Biochemist: One helical leucine stands out at this site, with the binder's strands gathered around it. It belongs to a gamma-interferon-inducible lysosomal thiol reductase-like protein from Obtectomera.

The target sequence is: MVNFNFFQIFMLFCAGIHLSVGYVPQKHLLTVYYESKCPDSKKFVLEQLQPAIELLHRYVKLRLIPFGKSRSINYGDDGFECQHGPEECLGNIVQECALRHMRGHSDIQRVTYVVCEMASESGAHASLGCVKHAGLSVSDVEGCVLAGEGVALQLDSEYHTDKLKPKFIPTVTLDGVFNQDFQDAAMTDLIGTLCATLREAAPCARYYNNRAWEYIFYNST

The starting minibinder, our first reference, is: MTELERKTRALAVEQLARRGITDAEPSDVEVRKVTDEAVYAIVLQASRGRAIRIRITMEEARRA

Structure prediction before any mutation:
Amino acid sequence: MVNFNFFQIFMLFCAGIHLSVGYVPQKHLLTVYYESKCPDSKKFVLEQLQPAIELLHRYVKLRLIPFGKSRSINYGDDGFECQHGPEECLGNIVQECALRHMRGHSDIQRVTYVVCEMASESGAHASLGCVKHAGLSVSDVEGCVLAGEGVALQLDSEYHTDKLKPKFIPTVTLDGVFNQDFQDAAMTDLIGTLCATLREAAPCARYYNNRAWEYIFYNST
Amino acid sequence: MTELERKTRALAVEQLARRGITDAEPSDVEVRKVTDEAVYAIVLQASRGRAIRIRITMEEARRA
């Protein structure tokens, strides 16, 4: 008859407890490449991005890059050229500076700010009203826009956007990876697209159940 | 102030011309902030889709 000693039993118990405690899932990183006056960017931010972040902010980290297909001239010393006119350049740098001052804020707060800008074009029209509404220092954001910090931030966003080489704006990546099928699906159903990765998240279970209920109700009449 | 604004617009266009940017007009220039040290402006060129940040020292603006 083989007897386990007290230390063997204790070691097995502690090993089991340590394994259970040591696992913490990491958030996926959603990166959005957009432009301040792009109609498709506005539609995506208002209709897809804000609802998705409100639902999934505990499972997804958000990065916002307001540059798109803009281009720096002479390392920014001679300004920027922007796809939707010079006001887009101003809107891009305003949002970049504001987001720089929101690093301590939540993703819900950041997306709410960008929704204000995209809906109103506040920064593109030389207004800092959305900055003020977000509770940011208007003076600090304006200083960033007018000084070298804003240009440096936009050059950094240009670098990241140029590495991606997006064919379309807005463009999204998950965990730094561009996938065309993900991109195409995200433009019309970002929640569903994210939940394909996050199936075990409680909000995703409710999302699938609600859509199944909608099909059942619609088809049963 | 209109006189400071007018001088700033002219100086901004002049500064850009020295860099080889010869198609900016005074009407493209928006004064954004005035401090004791400088006037900050943004040049908005609709025809190019381009925005350029400009700083004019207060000494330069008052002398011109």

Structural biologist: That leucine is the target's L146. Nearby, the binder's third strand pairs with the target's backbone at F80 and C82. Residues we mention up to 64 are the binder's, and higher ones are the target's. All structures and binding effects here are computed, not measured.

Biochemist: Is R19→K + R32→E + A46→L + A51→H an improvement on the reference?

Structural biologist: No, it's a large predicted step backward, with no reliable pose. In the reference, helical R19 forms a salt bridge with D78 and a hydrogen bond to D77's backbone. R32 rests on A126 and L146, loop residue A46 grazes P86, and A51 pairs with F80 beside P86 and C89. Histidine may crowd that spot, but no replacement is isolated.

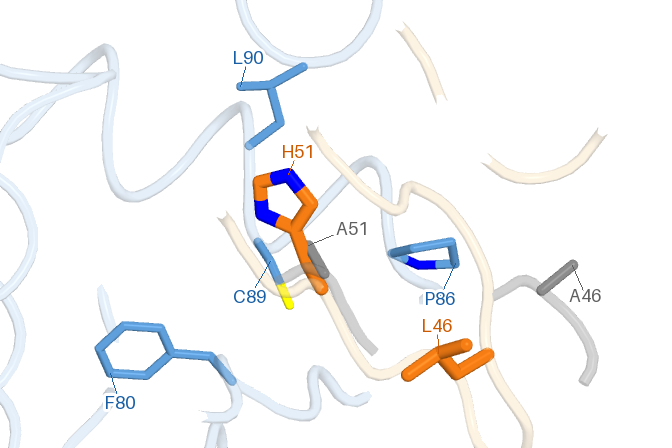
A51→H and A46→L on the reference pose near F80, P86, C89 and L90, with old side chains gray, new ones orange and target residues blue. These views use one predicted model apiece and draw its polar contacts as dashes; some don't hold up in repeat predictions, and the text doesn't count them.

Biochemist: Is complex formation favoured or disfavoured by Y40→F?

Structural biologist: Strongly disfavoured in the prediction, and the pose becomes uncertain. Y40, on the second strand, lies against L146. Phenylalanine keeps the ring and loses only the hydroxyl, so that contact doesn't explain the drop.

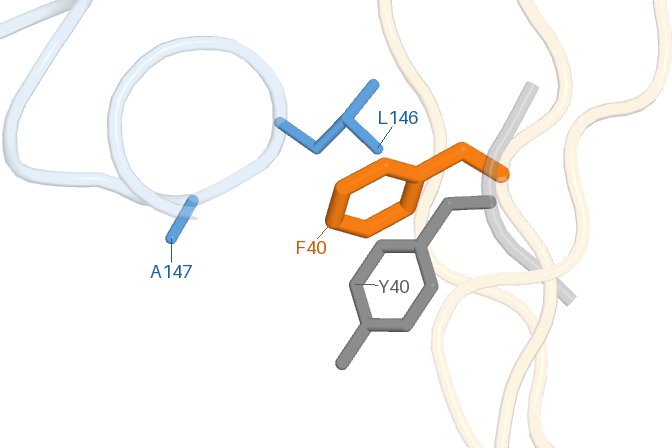
Y40→F on the reference pose, beside the target's L146 and A147.

Biochemist: Does G49→T + R50→V + A51→Y + R53→M improve complementarity?

Structural biologist: No, predicted binding worsens greatly, and no credible pose emerges. All sit on the third strand, where G49 and A51 pair with the target's backbone, R50 covers F80 and E81, and R53 reaches L146 and V151. Together the replacements may upset that pairing.

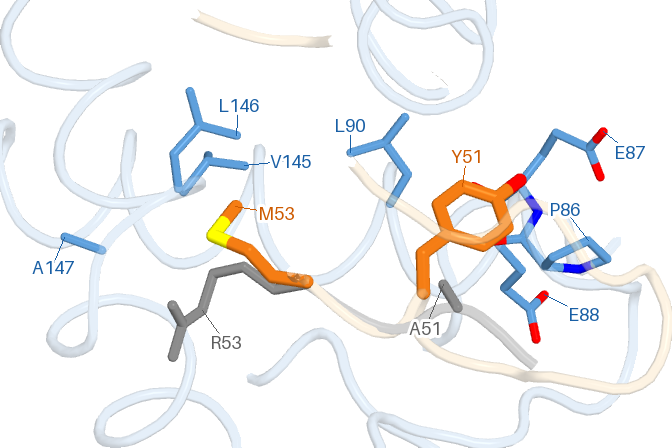
R53→M and A51→Y on the reference pose, near the target's P86, L90, V145 and L146.

Biochemist: Does binding survive R48→G intact?

Structural biologist: No, it's predicted to weaken sharply, without a dependable pose. R48 only brushes E81 from a loop, so direct contact explains little. Glycine might make the loop too flexible, or the positive charge may matter near this acidic surface.

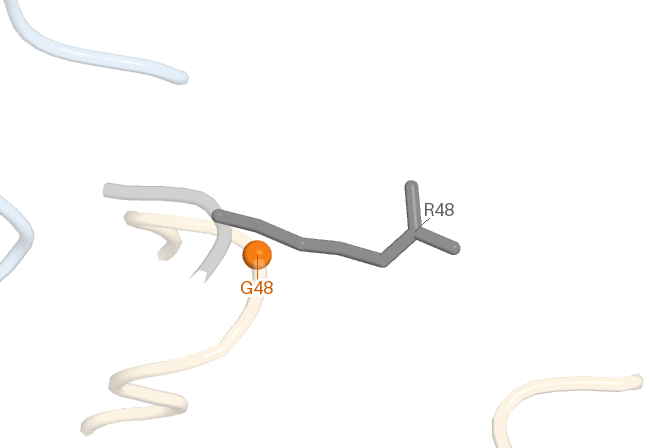
R48→G in close-up, with no target residue near enough to draw.

Biochemist: Would you expect R50→E to loosen the hold?

Structural biologist: Yes, the modelled hold loosens, and the binder docks differently. R50 lies on F80 and E81, whereas E50 touches E149. A negative charge plausibly suits the neighbourhood of D78 and E81 poorly.

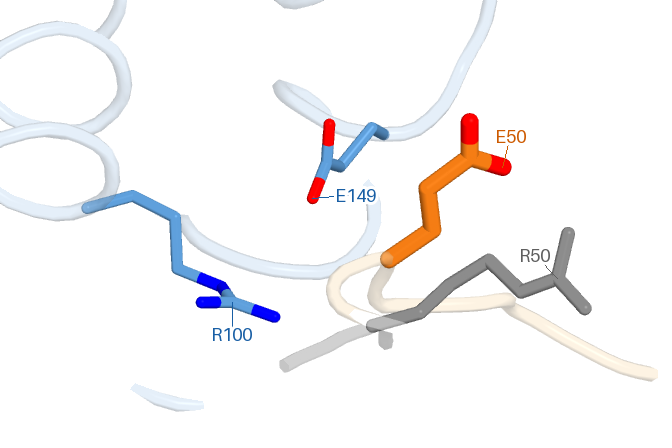
R50→E near the target's R100 and E149, with the old binder laid onto the new pose.

Biochemist: Give me a call on E30→V: keep, cut, or indifferent?

Structural biologist: Keep; predicted binding improves, and this becomes the reference. E30, on the first strand, skims A126, and valine makes no lasting target contact, so contacts don't explain the gain. Valine may stabilise the strand, or shedding a negative charge may help.

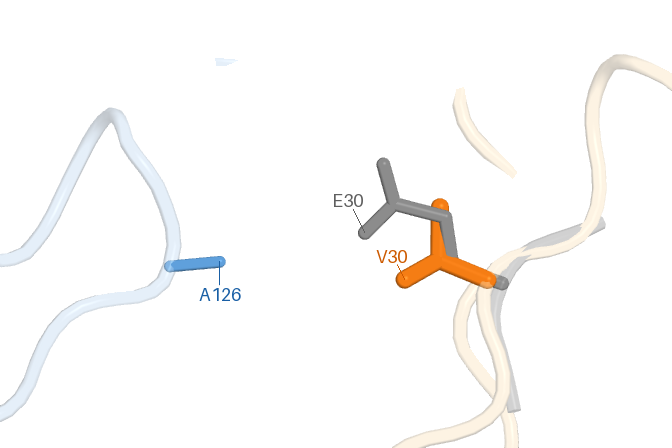
E30→V beside the target's A126.

Biochemist: Does Y40→D improve on that reference?

Structural biologist: No, it's a major predicted setback, with no trustworthy pose. Aspartate replaces the ring against L146 with a short, charged group, a poor partner for leucine. Since phenylalanine fails too, the position seems to need tyrosine's ring and hydroxyl together.

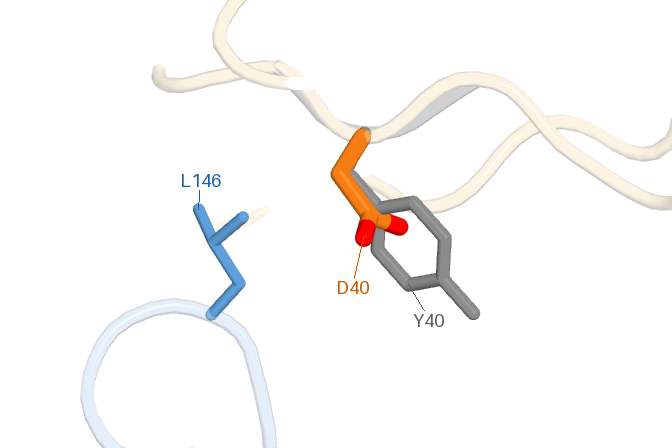
Y40→D on the reference pose, beside the target's L146.

Biochemist: Does K33→R favour or disfavour the complex?

Structural biologist: Neither; predicted formation is about the same, so lysine stays. Both lean on L146 from the first strand. Arginine adds hydrogen bonds to S139 and a salt bridge with E142, but these may do little more than replace bonds to water.

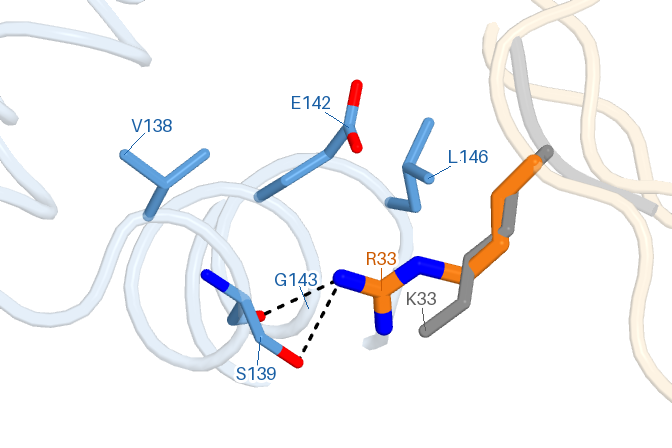
K33→R among the target's S139, E142 and L146.

Biochemist: Does G49→K make for a better fit?

Structural biologist: Yes, computed binding improves, and the reference gains K49. The backbone pairing with C82 remains, while lysine also rests on G85 and hydrogen-bonds to Q83's backbone, though R50 leaves E81. A long side chain probably helps by covering target loop surface that glycine can't reach.

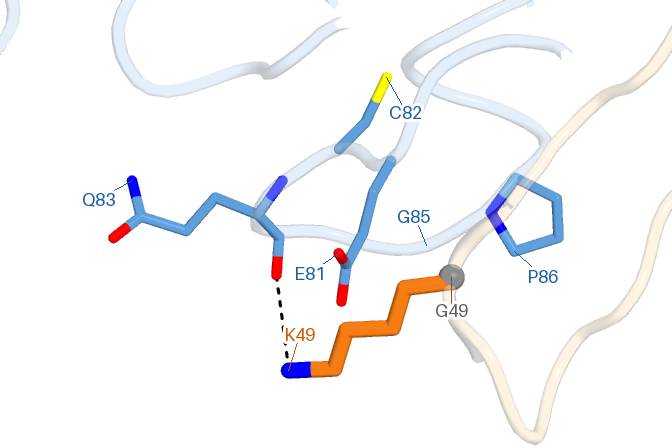
G49→K alongside the target's C82, Q83 and G85.

Biochemist: Does binding come through R32→M + I42→V + A46→Q + R53→W intact?

Structural biologist: Yes, and it's predicted to improve, so all four join the reference. R53 lies on L146 and V151, whereas W53 nestles among F80, C89, L90, I93 and L146 and hydrogen-bonds to V145's backbone. That largely hydrophobic pocket should suit an indole ring. Q46 turns a glancing touch on P86 into packing and hydrogen-bonds to E87, which L44 now contacts too.

M32 stays on A126 and L146 but gives up arginine's hydrogen bond to A126 and salt bridge with E142; K33 now pairs with that glutamate. On the second strand, the smaller V42 leaves L146 and just grazes L90, perhaps making room for tryptophan. No replacement can take the credit alone.

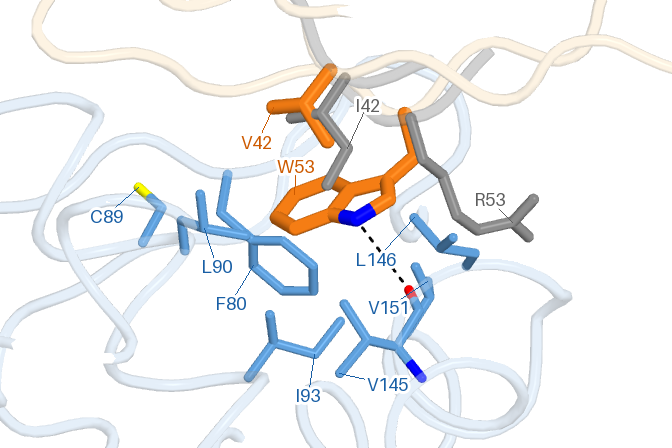
R53→W and I42→V near the target's F80, C89, L90, I93, V145 and L146.

Biochemist: Should Q45→A loosen the grip?

Structural biologist: No, the predicted grip is essentially unchanged, and Q45 stays. Either residue scarcely reaches P86 from the second strand, so this side chain seems to contribute little. R50 regains E81 without evident benefit.

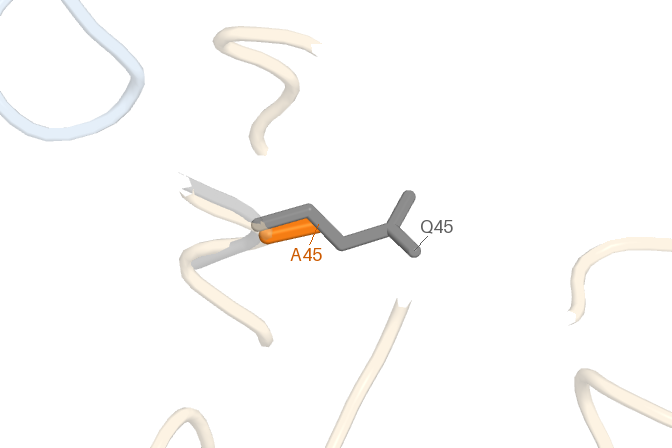
Q45→A in close-up, with no target residue near enough to draw.

Biochemist: Keep, cut, or indifferent on V42→L + L44→K + Q45→F + I52→P?

Structural biologist: Cut; predicted binding is far worse, with no convincing pose. In the reference, V42 and Q45 make only slight contact, L44 covers P86 and E87, and I52 rests on D78. Proline lacks a backbone NH and could distort the third strand, making it my suspect, though this variant can't prove it.

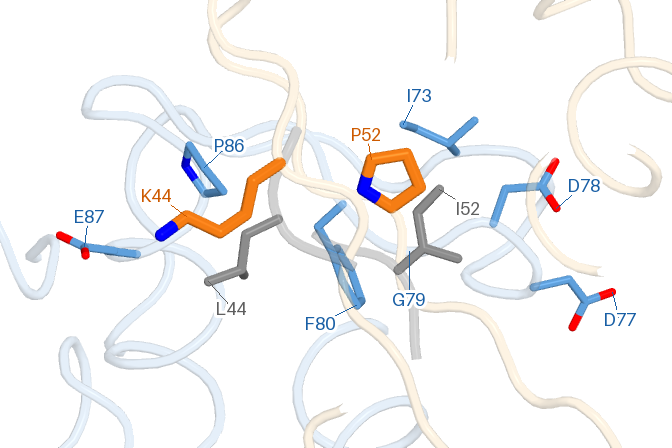
L44→K and I52→P on the reference pose, near the target's D78, G79, P86 and E87.

Biochemist: Is A51→Y on its own an improvement?

Structural biologist: No, it's a predicted step backward. Tyrosine keeps the backbone bond to F80 and the contact with C89, trading P86 for L90 and I93. But W53 loses C89 and L90, and R50 loses F80. The two rings apparently compete for one pocket, so alanine stays.

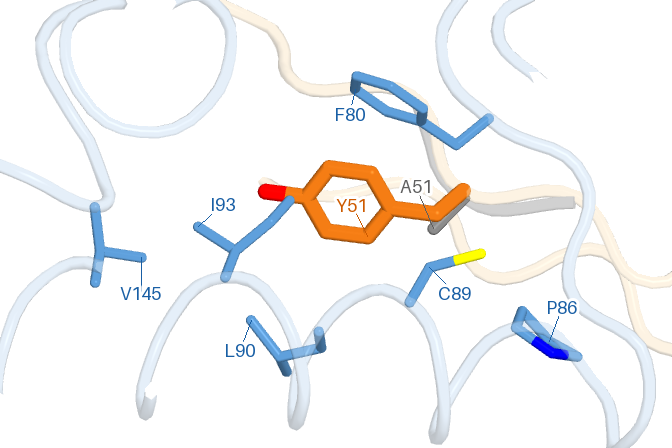
A51→Y among the target's F80, P86, C89, L90 and I93.

Biochemist: Is the complex favoured or disfavoured by I21→L + L44→K + Q46→S + K49→L?

Structural biologist: Neither, by the prediction, so the reference stands. Loop residue 21 still touches D78. K44 keeps P86 but loses E87, and S46 gives up the E87 hydrogen bond and most contact with P86. L49 retains C82 and G85 without the Q83 bond. Meanwhile, R50 picks up E81 and I52 picks up G79. Either the lost contacts are dispensable or the gains offset them.

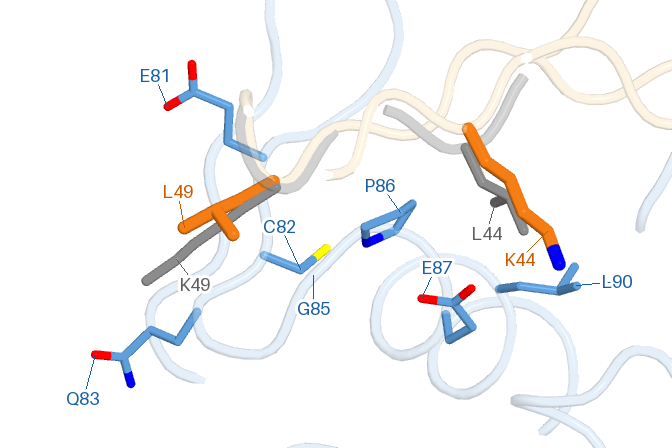
K49→L and L44→K near the target's C82, Q83, G85, P86 and E87.

Biochemist: Does R50→Q improve complementarity?

Structural biologist: No, predicted binding is about level, and arginine stays. Glutamine trades F80 for I73 and a hydrogen bond to D78's backbone, while W53 adds G79. Given the earlier glutamate result, avoiding negative charge here seems more important than supplying positive charge.

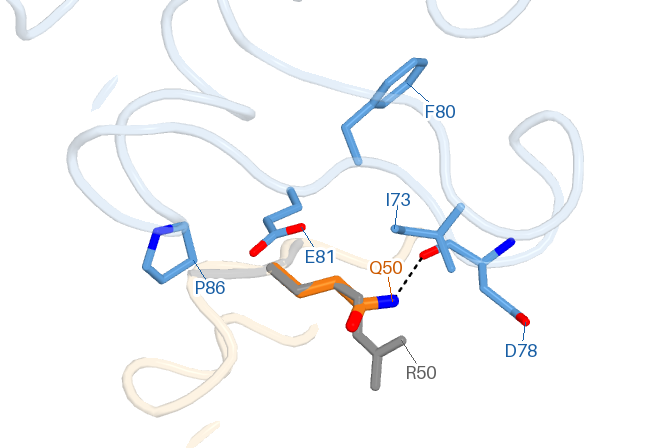
R50→Q among the target's I73, D78, F80 and E81.

Biochemist: Which design is best overall?

Structural biologist: The one carrying E30→V + R32→M + I42→V + A46→Q + G49→K + R53→W. It is predicted to bind far better than the start, with a confidently modelled interface.

Its sequence is: MTELERKTRALAVEQLARRGITDAEPSDVVVMKVTDEAVYAVVLQQSRKRAIWIRITMEEARRA

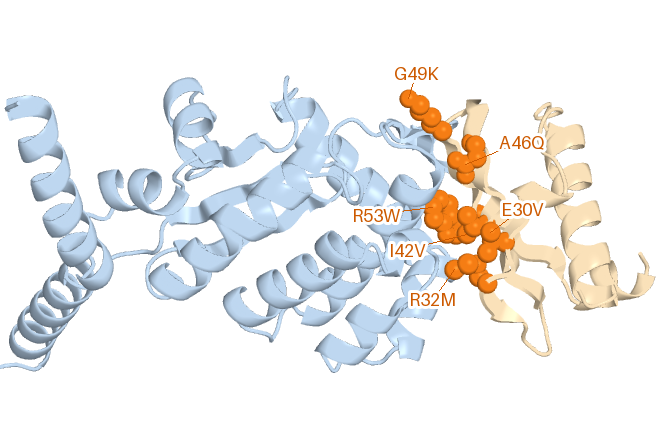
The final complex, with the target pale blue, the binder pale orange and side chains that differ from the start as orange spheres.

Biochemist: So what does this target want from a binder?

Structural biologist: The predictions favour an intact third strand, pairing through binder positions 49 and 51 with the target's C82 and F80. They favour a long side chain at 49, a small one at 51, and, as part of a combined change, tryptophan at 53 in the pocket between F80 and L146. The target's L146 is also covered by M32, K33 and Y40, whose tyrosine tolerates neither replacement tried. Around the rim, R19 and K33 meet the acidic D78 and E142, R48 is worth keeping, and valine outperforms glutamate at 30.

They argue against acids at 40 and 50, glycine at 48, a bulky ring at 51 and, less certainly, proline at 52. Extra polar contacts at the rim don't guarantee better predicted binding.